The nanobody in this design covers a helical face of bacterial small ribosomal subunit protein bS20. The surface is rich in arginine and lysine, as suits a protein that binds ribosomal RNA, with leucines and alanines lying between the charges.

Target sequence: MPHHKSAEKRVKTNEQRRQRNVAAKSRLRHALKTVRGATTRAQAEAAYREAVSVLDRTASKGIIKRETADRHKARLALFCQKLPS

Starting nanobody: QVQLQESGGGLVQAGGSLRLSCAASGRPLSDLIIAWFRQTPGKEREFVAAIDASFGLTLYADSVKGRLTISRGNAKNTVSLQMNVLKPDDTAVYYCAAEDPDSILDDAYWGQGTQVTVSS

The predicted pose of the binder on its target:
Amino acid sequence: MPHHKSAEKRVKTNEQRRQRNVAAKSRLRHALKTVRGATTRAQAEAAYREAVSVLDRTASKGIIKRETADRHKARLALFCQKLPS
Amino acid sequence: QVQLQESGGGLVQAGGSLRLSCAASGRPLSDLIIAWFRQTPGKEREFVAAIDASFGLTLYADSVKGRLTISRGNAKNTVSLQMNVLKPDDTAVYYCAAEDPDSILDDAYWGQGTQVTVSS
Repeated sequence: MPHHKSAEKRVKTNEQRRQRNVAAKSRLRHALKTVRGATTRAQAEAAYREAVSVLDRTASKGIIKRETADRHKARLALFCQKLPS
Repeated sequence: QVQLQESGGGLVQAGGSLRLSCAASGRPLSDLIIAWFRQTPGKEREFVAAIDASFGLTLYADSVKGRLTISRGNAKNTVSLQMNVLKPDDTAVYYCAAEDPDSILDDAYWGQGTQVTVSS
């Protein structure tokens, strides 16, 4: 019966989405920590470029809101400005 | 707990100016990053500007550079957004948001918003 198979497929698809979201947030957390762990502006800015890429991809997948990504970008950009050259 | 109140919105002719204010309570500005976002109907909130008041550091979206200035306000625990050479495209609800600079949170503290309407 196609209705039963459709419901079973939806359950598996939802679990796959949940697992992808967990992995995506873990990658995001790592990227943010790498920026915050930098001690020079050059080091932080290199890590910042990667973090921006991860934030943009995570927002494009709908895992975080665009405004959340933009808030993190702003926080990290200001963090980079605080570091010595 | 942080509470935010925006003010200074209104109706202005194209080319005009407005000064928005964001009053924070519950925590001093030195503990916070304050950002301005704006939103038009049917769209997500768009970043405008941010300030780390402790360090005097600011950041602007490319779309507003040279026209908008974020700064510490004259009143206690406030941030100002000076908006010059306003265009109809600047029409939006403007929100301020606050968060701990050292925190990794999904949510921020948000104000209620203030309407800015720029007529041609």

Residues are numbered sequentially along each chain, not by an antibody scheme. Every structure here is predicted, and every binding outcome is computed from those structures rather than measured.

At the outset, the nanobody's framework rests against target residues from Arg66 to Ala74, while CDR2 follows the same stretch out to Lys82. CDR3 meets the target's Arg71 and Arg75 and reaches across to Leu32 and Arg36. All edits are to the nanobody, and each mutant is compared with the parent sequence, meaning the best design so far.

## Mutant 1: I33S and T58V

Ile33 in CDR1 packs against the target's Arg75 and Leu78, and Thr58 in CDR2 makes a backbone hydrogen bond to target Gln81. Replacing both is predicted to weaken binding. Ser33 hardly reaches its neighbors, and Val58 only grazes Leu78 and Gln81. Serine probably leaves a nonpolar gap, though the lost hydrogen bond could matter as much.

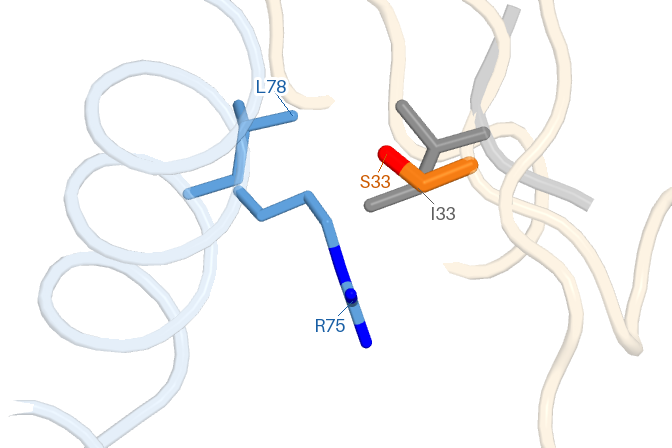
I33S beside target Arg75 and Leu78, with the old side chain gray, the new one orange and target residues blue. In every panel, a dashed line is a polar contact in that particular model; a bond that most other predictions lack is treated as absent in the text.

## Mutant 2: I51R

Ile51 in CDR2 makes only glancing contact with target Leu78. With arginine here, computed binding goes down. Arg51 finds no consistent partner on the target. This position usually faces a nanobody's core, so a charge may unsettle the loop's support.

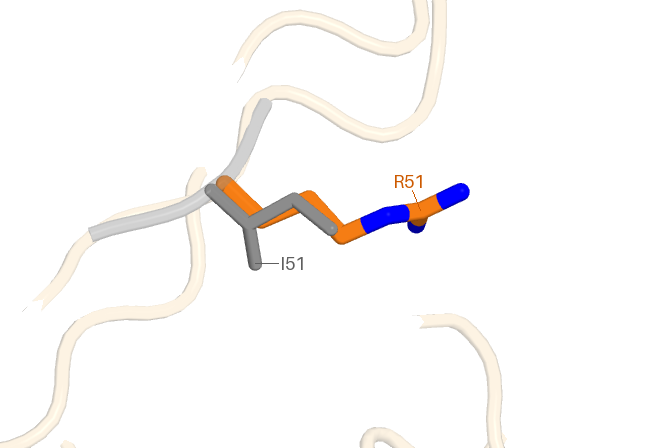
I51R, with no target residue near enough to draw.

## Mutant 3: D52P and D106S

Asp52 in CDR2 forms a salt bridge with target Lys82, and the backbone of Asp106 in CDR3 hydrogen-bonds to target Arg71. The pair of edits is strongly disfavored by the calculation, which no longer places the nanobody with confidence. Two negative charges disappear opposite a basic surface, and proline restricts the backbone. Either edit could be responsible.

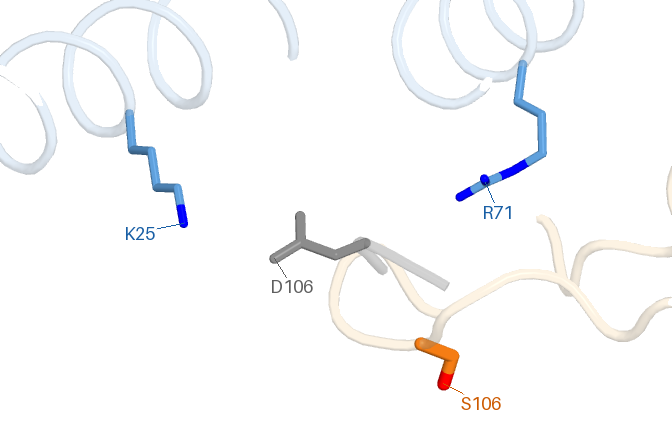
D106S overlaid on the parent's pose, with target Lys25 and Arg71.

## Mutant 4: L57Q and L105T

Leu57 in CDR2 lies against target Gln81 and Lys82, while Leu105 in CDR3 brushes Arg71, His72 and Arg75. Making both polar is expected to reduce affinity. Gln57 and Thr105 keep the same neighbors, so the contacts offer no clear explanation. Burying less hydrophobic surface is one possibility.

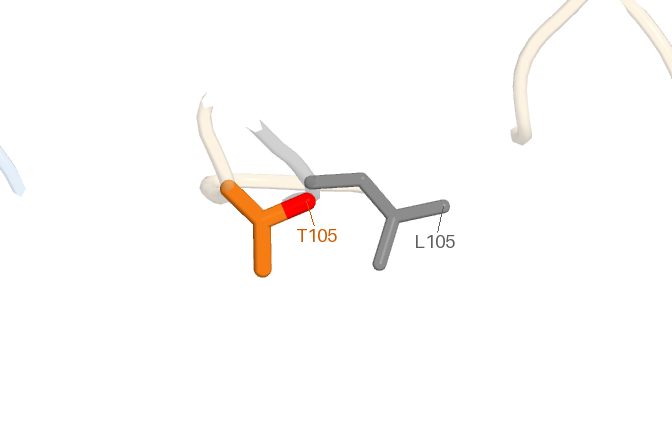
L105T, with no target residue close enough to show.

## Mutant 5: D52I and D100E

Isoleucine replaces Asp52, the partner of target Lys82, and glutamate replaces Asp100, a CDR3 residue that just reaches target Arg75. Computed binding drops sharply, and no reliable pose emerges. Isoleucine cannot make the salt bridge, which is a plausible cause, but the longer acid at 100 may also disturb CDR3.

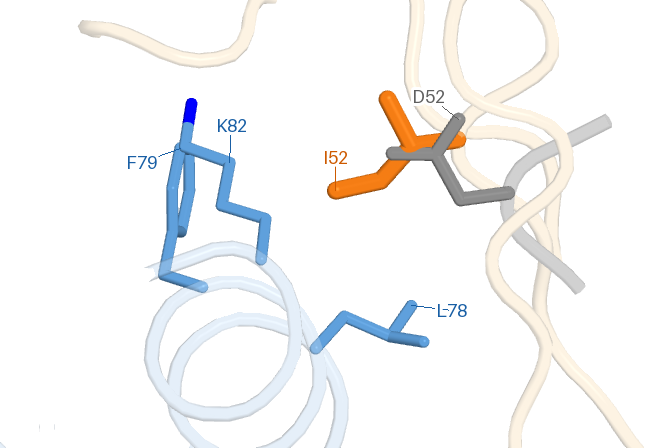
D52I among target Leu78, Phe79 and Lys82.

## Mutant 6: P101R

Pro101 in CDR3 makes a backbone hydrogen bond to target Arg36. Swapping it for arginine is predicted to strengthen binding, and this mutant becomes the parent sequence.

Arg101 keeps that bond and adds another from its backbone to target Arg75. Its positive charge sits close to target Lys82, however, and the salt bridge from nanobody Asp52 to that lysine is lost. Releasing proline's constraint may let the loop fit well enough to outweigh both costs.

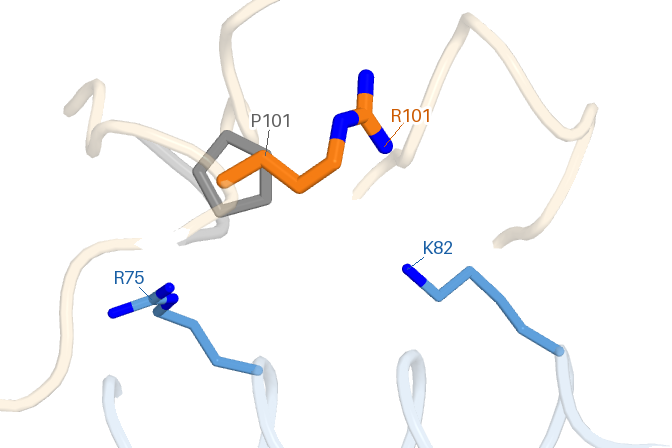
P101R with target Arg75 and Lys82.

## Mutant 7: D52Y and E99Y

Asp52 now only skims target Leu78 and Lys82, while Glu99 in CDR3 packs against Arg71 and Arg75 and forms salt bridges with both. Two tyrosines in their place are expected to reduce affinity greatly, leaving no trustworthy pose. Losing the acid between two arginines is the likelier cause, although a bulky ring at 52 cannot be ruled out.

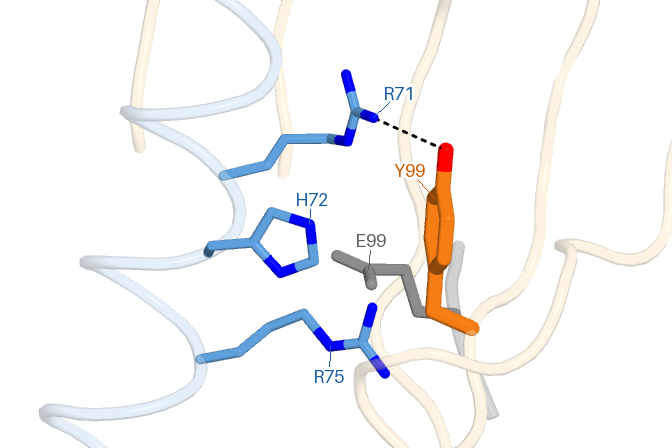
E99Y next to target Arg71, His72 and Arg75.

## Mutant 8: A50F

Ala50, at the base of CDR2, lightly touches target Ala74 and Leu78. The calculation heavily disfavors phenylalanine here and cannot settle on a complex. The neighbors are nonpolar, but a rigid ring may simply not fit between the nanobody and the helix.

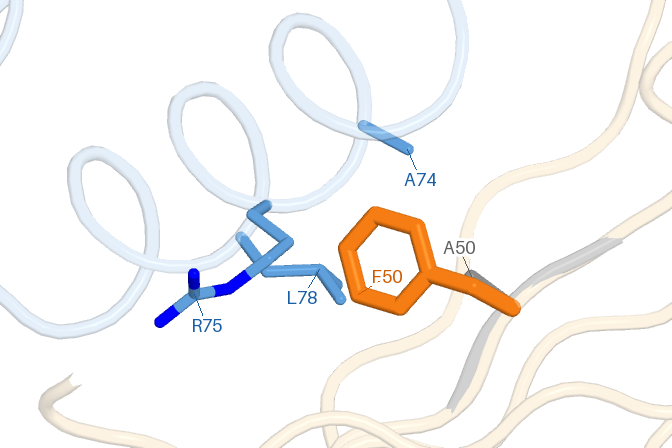
A50F placed on the parent's pose, with target Ala74, Arg75 and Leu78.

## Mutant 9: I51R and L57I

Ile51 sits at the fringe of target Leu78, and Leu57 rests on Gln81 and Lys82. With both edits, computed binding goes down steeply. Arg51 still scarcely meets Leu78, Ile57 trades Gln81 for Leu78, and nanobody Ile33 loses its packing on Leu78. I51R was already disfavored alone in an earlier parent, and isoleucine's different branching may add to the disturbance.

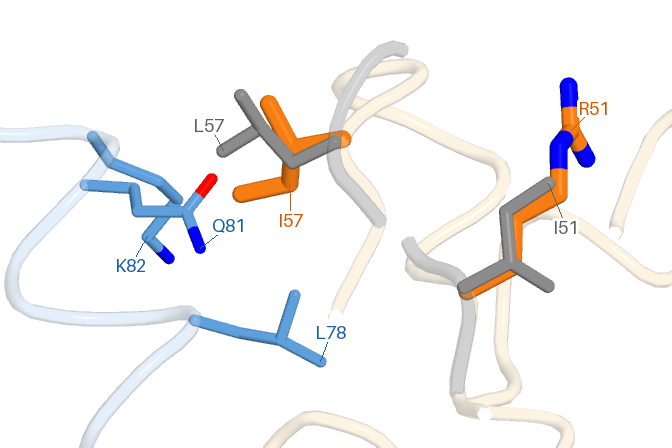
L57I and I51R with target Leu78, Gln81 and Lys82.

## Mutant 10: L57Y

This time Leu57 changes alone, putting an aromatic side chain by its target partners Gln81 and Lys82. The edit is predicted to weaken binding. Tyr57 packs against the same residues, so contacts do not account for the loss. Leucine's shape may just suit this spot better.

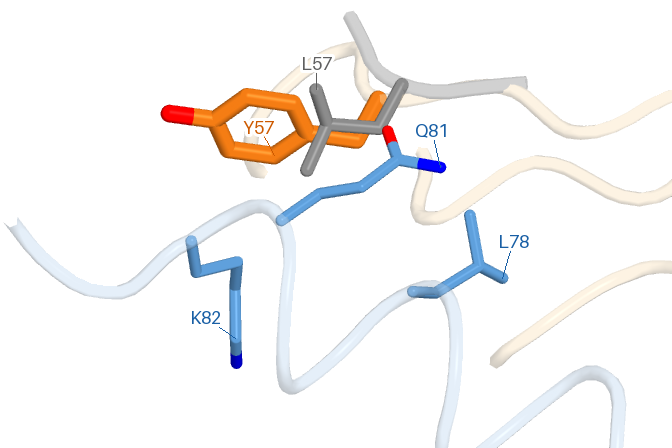
L57Y alongside target Leu78, Gln81 and Lys82.

## Mutant 11: A108D

Ala108, late in CDR3, packs against target Arg71, and the edit puts a negative charge beside that positive one. Computed binding falls a long way, and the pose becomes uncertain. Opposite charges need suitable geometry to pair. Aspartate may be cramped here, or repelled by the nanobody's nearby acids.

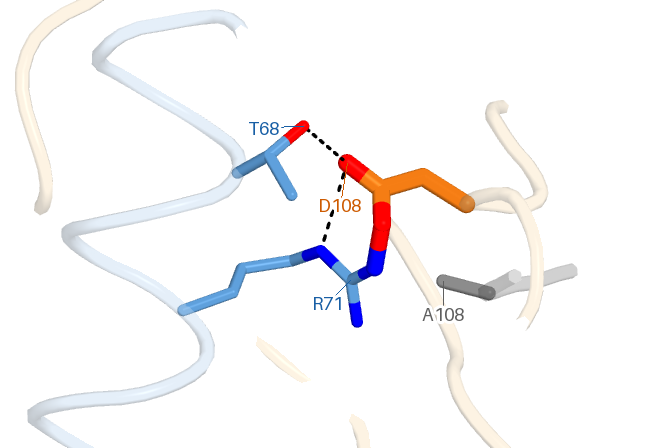
A108D near target Thr68 and Arg71.

## Mutant 12: D100R and D107E

In the current parent, Asp100 makes a backbone hydrogen bond to target Arg75, and Asp107, also in CDR3, grazes Arg71. The calculation favors the double edit, so both changes are carried forward.

Arg100 and Glu107 touch those arginines only faintly, and nanobody Ile33 shifts its packing from target Leu78 to Arg75. These contacts do not explain the gain, and neither edit can be credited alone. An effect on the loop's shape is possible.

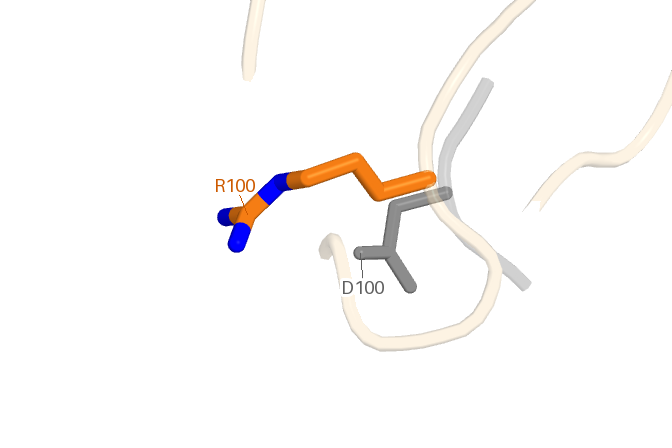
D100R, with no target residue within drawing range.

## Mutant 13: A50L

Leucine now replaces Ala50, which is still in slight contact with target Ala74 and Leu78. A large loss of affinity is expected, and the model finds no dependable pose. Like the phenylalanine ring, leucine's forked end may be too wide for the space.

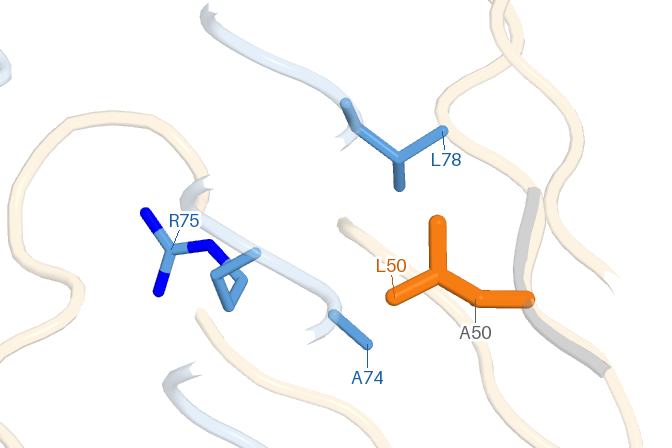
A50L superimposed on the parent's pose, with target Ala74, Arg75 and Leu78.

## Mutant 14: E99D

Glu99 forms salt bridges with target Arg71 and Arg75, and aspartate offers the same charge on a shorter side chain. Computed binding goes up, and Asp99 joins the parent sequence.

Both salt bridges survive, with packing against both arginines. Nanobody Ser103 gains a hydrogen bond to Arg75, while Arg101 gives up its backbone bond to that residue. The shorter acid probably lets CDR3 settle more snugly around the pair.

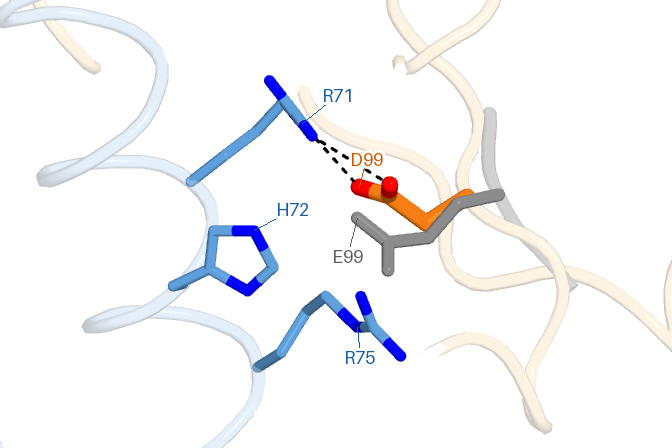
E99D with target Arg71, His72 and Arg75.

## Mutant 15: A50M

Methionine is next to replace Ala50 and its light contact with target Ala74 and Leu78. Predicted binding is essentially unchanged, and the parent keeps alanine.

Met50 packs against target Arg71, Ala74, Arg75 and Leu78, and nanobody Arg101 regains its backbone bond to Arg75. In exchange, the nanobody's Ile33 comes off Arg75, Phe37 comes off Asp70, and Thr58 loses its bond to Gln81. A flexible, unbranched chain seems to fit where leucine and phenylalanine do not, but its gains and losses appear to cancel.

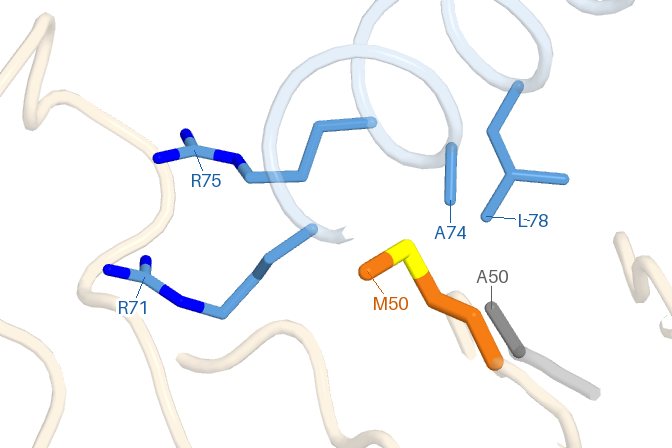
A50M amid target Arg71, Ala74, Arg75 and Leu78.

## Mutant 16: I104R

Ile104 in CDR3 nestles among target Arg29, Leu32, Lys33 and Arg36. Arginine at this position is expected to reduce affinity. Arg104 leaves that patch and only brushes His72, and nanobody Ser103 loses a backbone hydrogen bond to Arg36. Isoleucine can lie against Leu32 and the nonpolar stems of the basic side chains, whereas arginine is probably repelled by their tips.

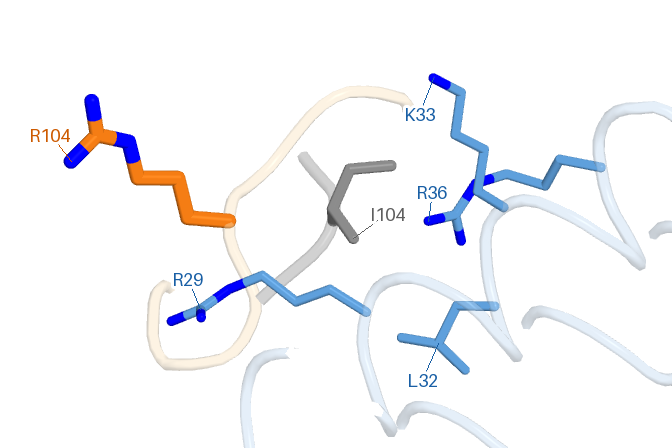
I104R with target Arg29, Leu32, Lys33 and Arg36.

## Mutant 17: E107Y

Glu107 makes only marginal contact with target Arg71. Tyrosine here is predicted to weaken binding severely, with no convincing pose. So faint a contact cannot explain that. The acid may help through longer-range attraction, or the ring may disrupt the fold of CDR3.

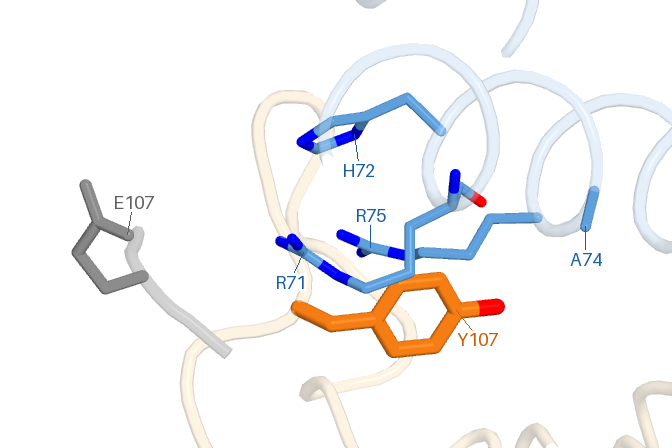
E107Y laid over the parent's pose, with target Arg71, His72, Ala74 and Arg75.

## What the target asks of a binder

The best design is mutant 14, which carries E99D, D100R, P101R and D107E. It has a confidently modelled interface and is predicted to bind far more strongly than the starting nanobody.

Final sequence: QVQLQESGGGLVQAGGSLRLSCAASGRPLSDLIIAWFRQTPGKEREFVAAIDASFGLTLYADSVKGRLTISRGNAKNTVSLQMNVLKPDDTAVYYCAADRRDSILDEAYWGQGTQVTVSS

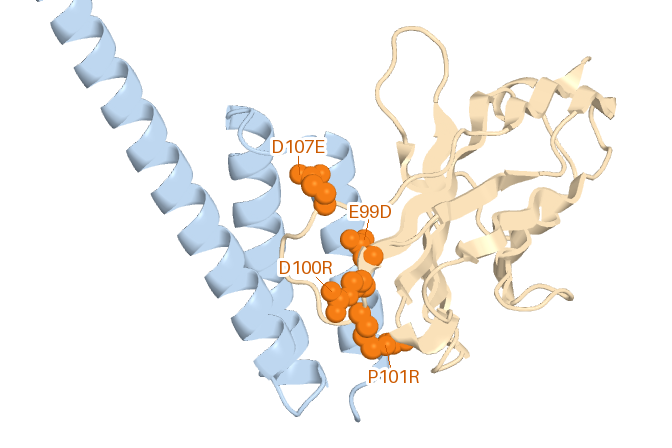
The whole final complex, with the target pale blue, the nanobody pale orange and the changed side chains as orange spheres.

The predictions favor an acid at nanobody position 99, preferably aspartate, pairing with target Arg71 and Arg75. Ser103 and the CDR3 backbone add hydrogen bonds to Arg75 and Arg36. Arginine is accepted at 100 and preferred to proline at 101, so a basic target does not rule out positive charge everywhere.

Around this polar center, the models favor nonpolar packing. The nanobody's Ile104 and Leu105 cover the target helix bearing Leu28 and Leu32, and Ile33 rests on Arg75. Phe37, Phe47, Leu59, Leu57 and Phe55 line the stretch from target Glu67 to Lys82, although only Leu57 among them is varied here. The calculations also prefer alanine to aspartate at 108 and glutamate to tyrosine at 107, and accept alanine or methionine at 50.

They argue against leucine or phenylalanine at 50, arginine at 51 or 104, and tyrosine at 57. Asp52 is safest left alone, since every mutant replacing it fares much worse, though always alongside a second edit.